# A nanobody against a CoA-binding protein

The nanobody covered a surface of helices and loops on a CoA-binding protein from the Bacteroidota/Chlorobiota group, where hydrophobic side chains lay beside acidic ones. All structures and binding effects here were computed, and only experiments could confirm them.

Target: MTTEDVLNNYKKIAVLGFSQNPVRPSNHITIYLQKVGYTVYGVNPGLAGREVDGIKCYGSLSEIKDEVDIVNVFRNARYLPEIIDEVLSLPYKPKVIWTQLEVVNADAKARAIAAGIDYVEDKCIYVEHKLNPNVKK

Starting nanobody: DVQLQESGGGLVQAGGSLRLSCAASGSIDNIYVAGWWRQAPGKEREFVARITDNRITKLADSVKGRFTISIDSAENTLALQMNRLKPEDTAVYYCFALIGGLYWGQGTQVTVSS

Computed backbone of the complex, before any changes:
């Protein structure tokens, strides 16, 4: 799927590495996604059970009581192997793993694709949503 | 708020070079990503190049090896060095920066004659 297909067809986004600090991209980008109509969930062990700027936060992806479509990864690429492990352990299959800028790992990508999960790598979801005229606004 | 203003566009013969600059009115120390998109007549806007706060660059395949993107933090500017220009590079070039919000400039015309 193209990035515009992902953004037009899916609504529920889990943000891995969400931060309460408003200067961090994982904070202000998540707020943007909520503002433009996505259902967003913040994932950060330090924020479990909290609500930050209207964003419900969970300690882990598996704690979210909803089936998410997009797993948006801000965490350092060294955590991708364990992130893939967690995604594959879910009782459902997310549609897409979307890694942010510089979050790359060829083995992690290959594992996700082999499991039938679509993969967007090394792209900023905010830039792709805002600047692509074919993404519904 | 950050305002972006492009300069350095113009007319150049094929094989020539241009350097585009994008001056920011506010600090760009906390950018997440900055870069350039372009739009040729009758075509959709397309990605050209981006640079992250870690100075990691990515260029579109059509310009890889010919264009270089950089940031000068002391002068608070984003630059695009364009070498071995082709008529296909003719477009309006827009700079952008994501720093708390997404900002972009008005565009600068680049015309490459054969």

Numbering runs sequentially along each chain rather than by an antibody scheme. Each mutant was made from the current lead, initially the starting nanobody, and compared with it.

## The CDR1 tyrosine and the CDR2 charge

The first mutant put glutamate in place of the binder's Tyr32, leucine in place of Ile56 and lysine in place of Leu102. The bottom line was far poorer predicted binding, with no reliable pose. Tyr32 had nestled against the target's Pro25, Ile29, Leu101 and Cys124, hydrogen-bonding to Gln100 and the Leu101 backbone. Binder Ile56 had met target Glu102, and binder Leu102 had covered target Tyr126, Lys130 and Leu131. Charges probably suited these largely nonpolar patches badly, though no swap could be blamed individually.

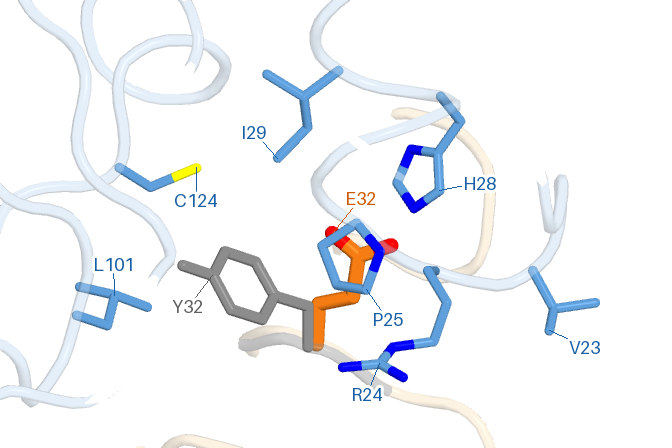
Glutamate in place of Tyr32, overlaid on the earlier pose near target Pro25, Ile29 and Leu101, with the old side chain gray, the new orange and the target blue. Here and below, any dashes link polar atoms that lie close in one sampled model; the text follows the consensus of the predictions, so the two can differ.

In silico, tyrosine in place of the binder's Arg50 lowered expected affinity sharply. Arginine had formed a salt bridge with target Asp122, which a neutral ring could not do, and no dependable pose emerged.

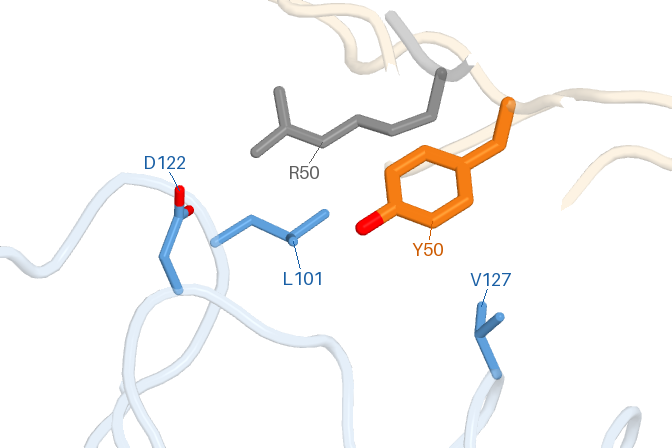
Tyrosine in place of Arg50, with target Leu101, Asp122 and Val127.

With lysine in place of Arg50, predicted binding worsened. Lysine kept the charge but only grazed target Leu101 and Asp122. This suggested that the bridge also needed arginine's reach and its broad guanidinium group.

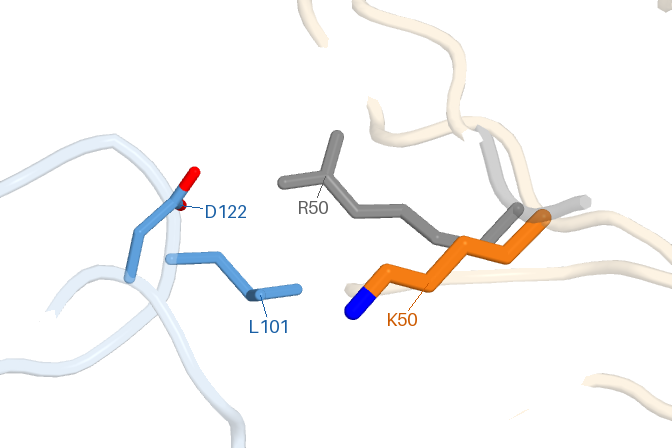
Lysine in place of Arg50, with target Leu101 and Asp122.

Isoleucine in place of the binder's Tyr32, histidine in place of Arg50 and tryptophan in place of Lys58 drew a computed verdict of heavy loss. The complex could not be placed reliably. Isoleucine lacked tyrosine's hydroxyl, and two positive charges near target Asp122 were gone, including the lysine that had brushed it. Any of these could have contributed.

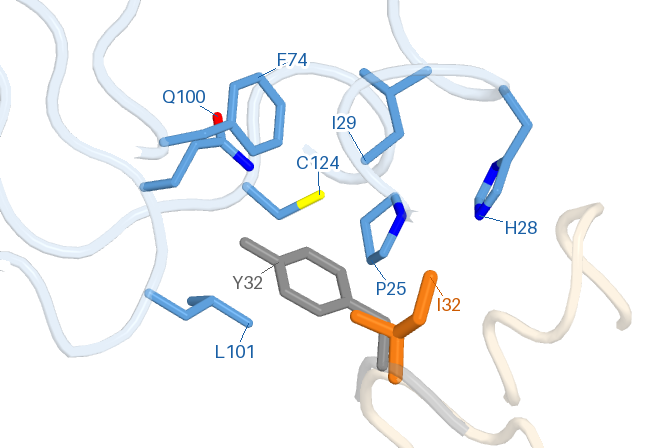
Isoleucine in place of Tyr32, overlaid on the earlier pose near target Pro25, Ile29 and Gln100.

For phenylalanine in place of Tyr32, the bottom line was much weaker predicted binding and no trustworthy pose. Only the hydroxyl had been removed, so the hydrogen bonds to target Gln100 and the Leu101 backbone probably mattered alongside the ring's packing.

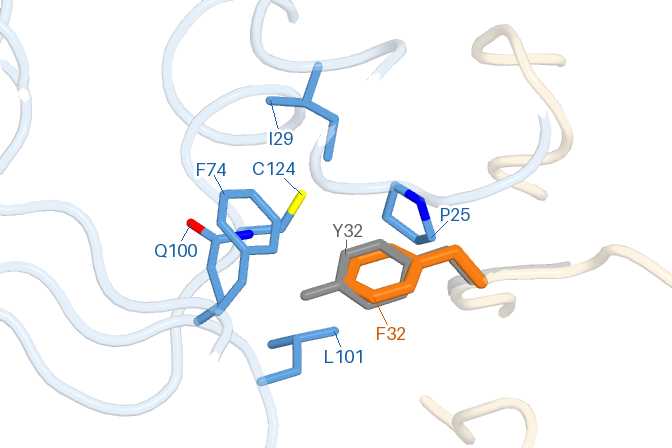
Phenylalanine in place of Tyr32, with target Ile29, Gln100 and Leu101.

## CDR3 and the target's helices

Modelling tyrosine in place of the binder's Arg50, tryptophan in place of Leu98 and leucine in place of Gly101 gave far lower expected affinity. Leu98 had rested on target His28 and Tyr126, and Gly101 had skimmed Tyr126. No firm pose remained, but the Arg50 swap had done that alone, so little was learned about the added bulk.

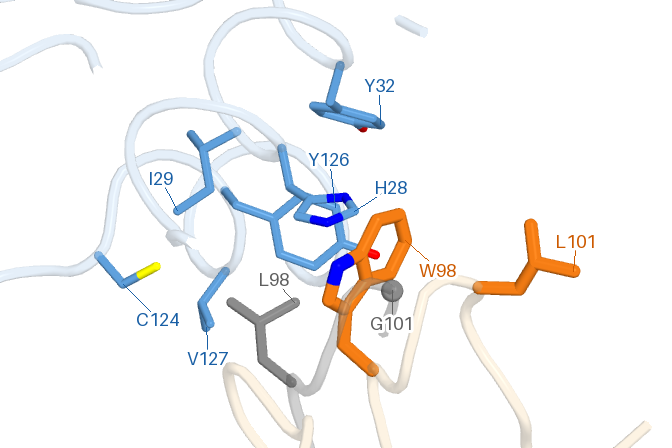
Tryptophan in place of Leu98 and leucine in place of Gly101, with target His28, Tyr126 and Val127.

With isoleucine in place of the binder's Val33, valine in place of Ile56 and isoleucine in place of Leu98, computed binding declined. Positions 33 and 56 still packed against target Leu101 and Glu102, respectively. Ile98, however, lost Tyr126 and only brushed the target's His28, Cys124 and Val127. Isoleucine branches nearer the backbone than leucine and may have fitted less well, although this swap was not isolated. Relief of a like-charge approach between binder Asp53 and target Glu102 did not compensate.

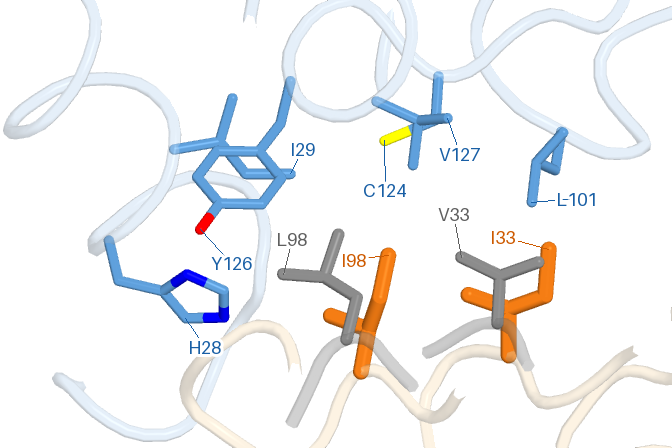
Isoleucine in place of both Leu98 and Val33, with target His28, Leu101 and Tyr126.

The verdict on glycine in place of Leu98 was a large predicted loss, without a credible pose. Nothing remained to pack against target His28 and Tyr126, and glycine may also have loosened the loop.

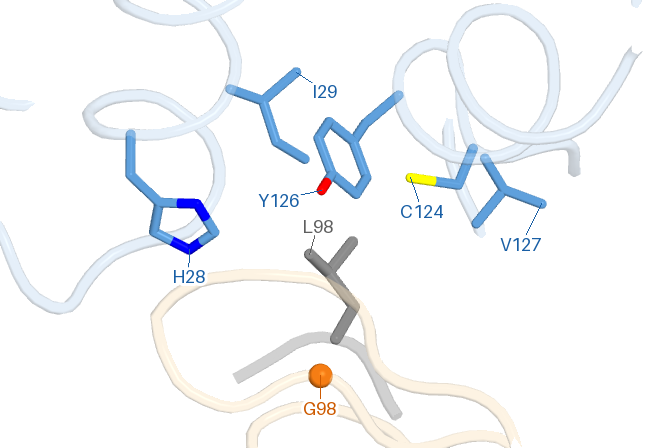
Glycine in place of Leu98, with target His28, Ile29 and Tyr126.

For phenylalanine in place of the binder's Tyr32, histidine in place of Arg50 and isoleucine in place of Gly101, the upshot was far poorer modelled binding. The pose was again uncertain. Removing the hydroxyl had already sufficed for such a drop, so the shorter, mostly neutral histidine and the bulk near target Tyr126 could not be judged separately.

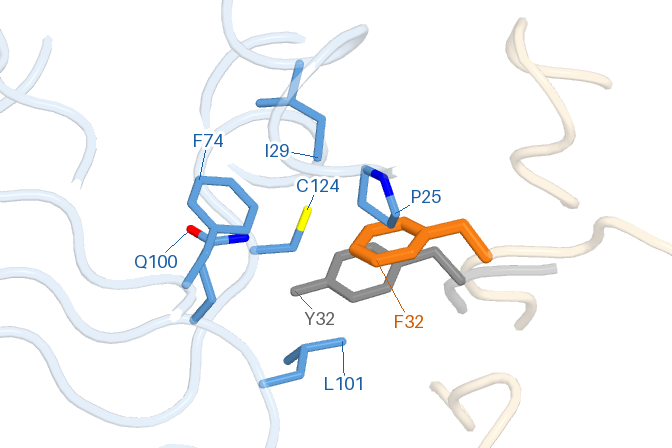
Phenylalanine in place of Tyr32, with target Pro25, Gln100 and Leu101.

In silico, glycine in place of the binder's Asn30, methionine in place of Ile31 and leucine in place of Gly100 raised expected affinity. Gly100 had only grazed target His28, whereas leucine packed against both His28 and Val23. Gly30 came lightly against Val23, where asparagine had made no steady contact, and position 31 made none before or after. The added hydrophobic packing was a plausible cause, but the swaps were not separated. All three were carried forward in the current lead.

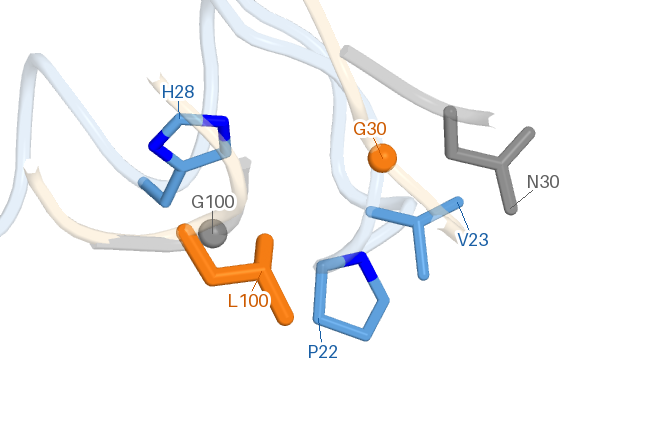
Leucine in place of Gly100 and glycine in place of Asn30, with target Pro22, Val23 and His28.

## CDR2 and the loop around target Glu102

With glycine in place of the binder's Thr52, predicted binding worsened greatly. Threonine had packed against target Leu101 and Glu102 and hydrogen-bonded to the latter. Glycine scarcely reached Glu102, and binder Asn54 lost its packing there too, suggesting that threonine also steadied its neighbor.

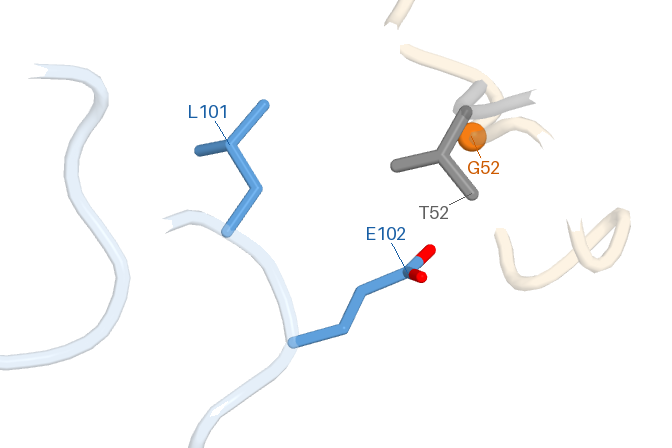
Glycine in place of Thr52, with target Leu101 and Glu102.

Leucine in place of the binder's Tyr32, serine in place of Thr52 and glutamate in place of Leu102 received a verdict of steep computed loss. No convincing pose was found. Leucine could not supply tyrosine's hydroxyl, serine lacked threonine's methyl group, and glutamate put a charge where leucine had met target Tyr126 and Leu131. Their separate costs remained unknown.

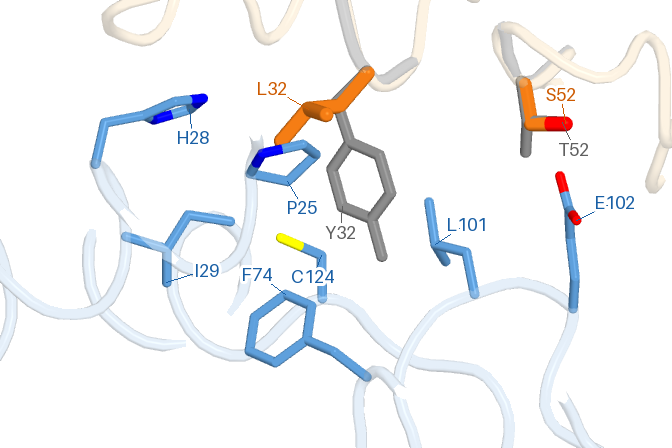
Leucine in place of Tyr32 and serine in place of Thr52, overlaid on the earlier pose near target Ile29, Leu101 and Glu102.

## CDR1 and its surroundings

The bottom line on leucine in place of the binder's Ile28 was much stronger predicted binding. Neither residue touched the target steadily. New contacts appeared elsewhere: binder Glu44 hydrogen-bonded to target Asn134, and binder Phe96 packed against target Val127 and Leu131. The swap may have reshaped CDR1 and reseated the nanobody, but the contacts did not show how. This mutant became the current lead.

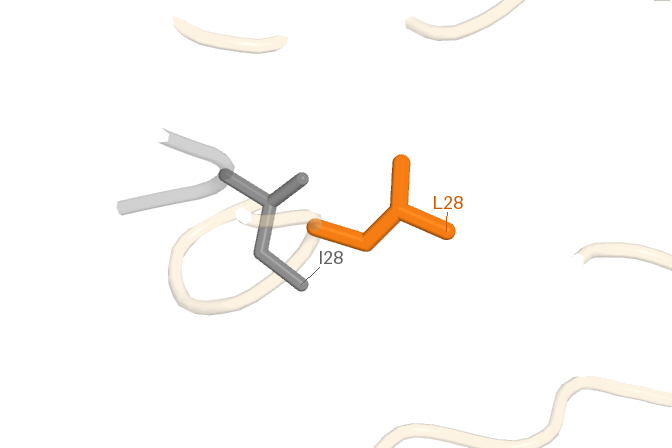
Leucine in place of Ile28, with the old binder laid onto the new pose and no target residue close enough to draw.

In the model, tryptophan in place of the binder's Tyr32 cut expected affinity severely and left no reliable pose. Its larger ring could donate a hydrogen bond, but probably not with the geometry tyrosine had offered target Gln100 and Leu101.

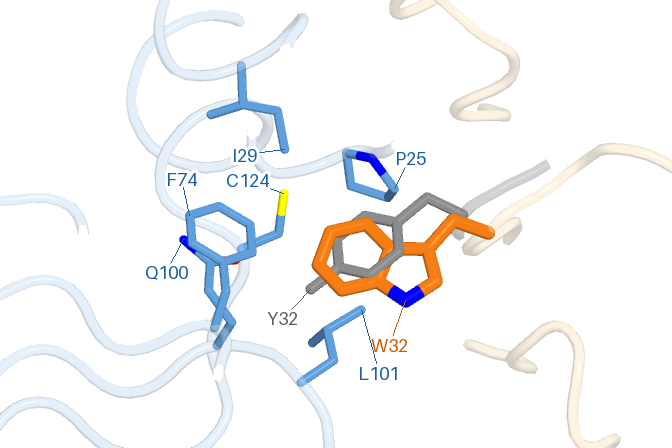
Tryptophan in place of Tyr32, with target Ile29, Gln100 and Leu101.

## The binder opposite target Asp122

With glycine in place of the binder's Arg50, computed binding fell steeply. No side chain remained to bridge to Asp122, and the placement became uncertain.

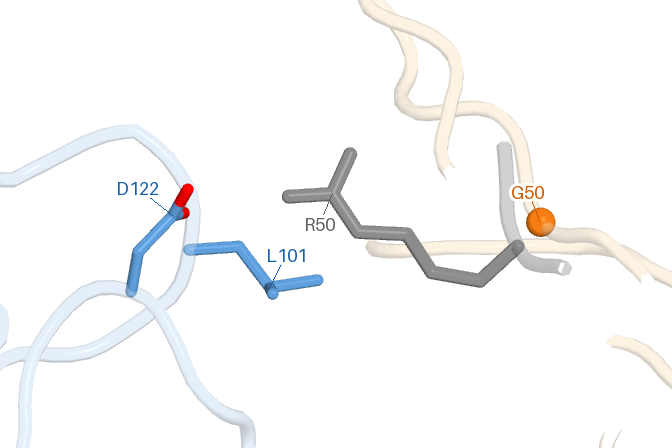
Glycine in place of Arg50, with target Leu101 and Asp122.

Lysine in place of Arg50, now tried in the current lead, drew a verdict of large predicted loss. Unlike the earlier lysine mutant, it gave no dependable pose. The contacts did not explain that difference, but in both backgrounds charge alone seemed insufficient.

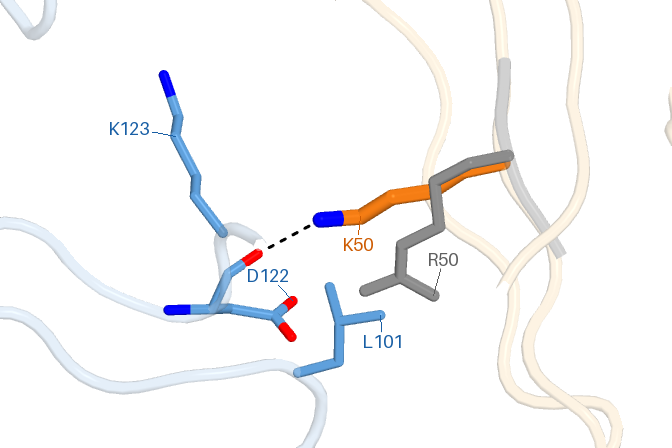
Lysine in place of Arg50, with target Leu101, Asp122 and Lys123.

## What the predictions favored

The best design carried Leu28, Gly30, Met31 and Leu100. It had a confidently modelled interface and was predicted to bind far better than the start.

Final nanobody: DVQLQESGGGLVQAGGSLRLSCAASGSLDGMYVAGWWRQAPGKEREFVARITDNRITKLADSVKGRFTISIDSAENTLALQMNRLKPEDTAVYYCFALILGLYWGQGTQVTVSS

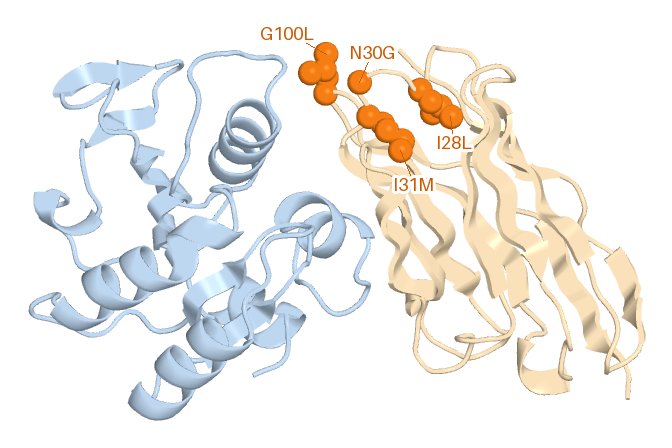
The final complex, with the target pale blue, the binder pale orange and the changed side chains as orange spheres.

The predictions favored a binder with tyrosine at 32, offering both a ring and a hydroxyl, and arginine at 50 facing target Asp122, joined there by Lys58 in the final model. They favored threonine at 52 against target Glu102 and leucine at 98 against target His28 and Tyr126. The binder's Trp37, Phe96, Leu102 and Trp104 supplied hydrophobic cover around target Leu131. Leucine at 28 helped, apparently indirectly, while the case for leucine at 100 rested on a combined mutant.

The changes to avoid were replacing binder Tyr32 or Arg50, even with close relatives, and stripping position 52 or 98 down to glycine. Charge at binder position 102 also looked unpromising, although it was only tried alongside other swaps.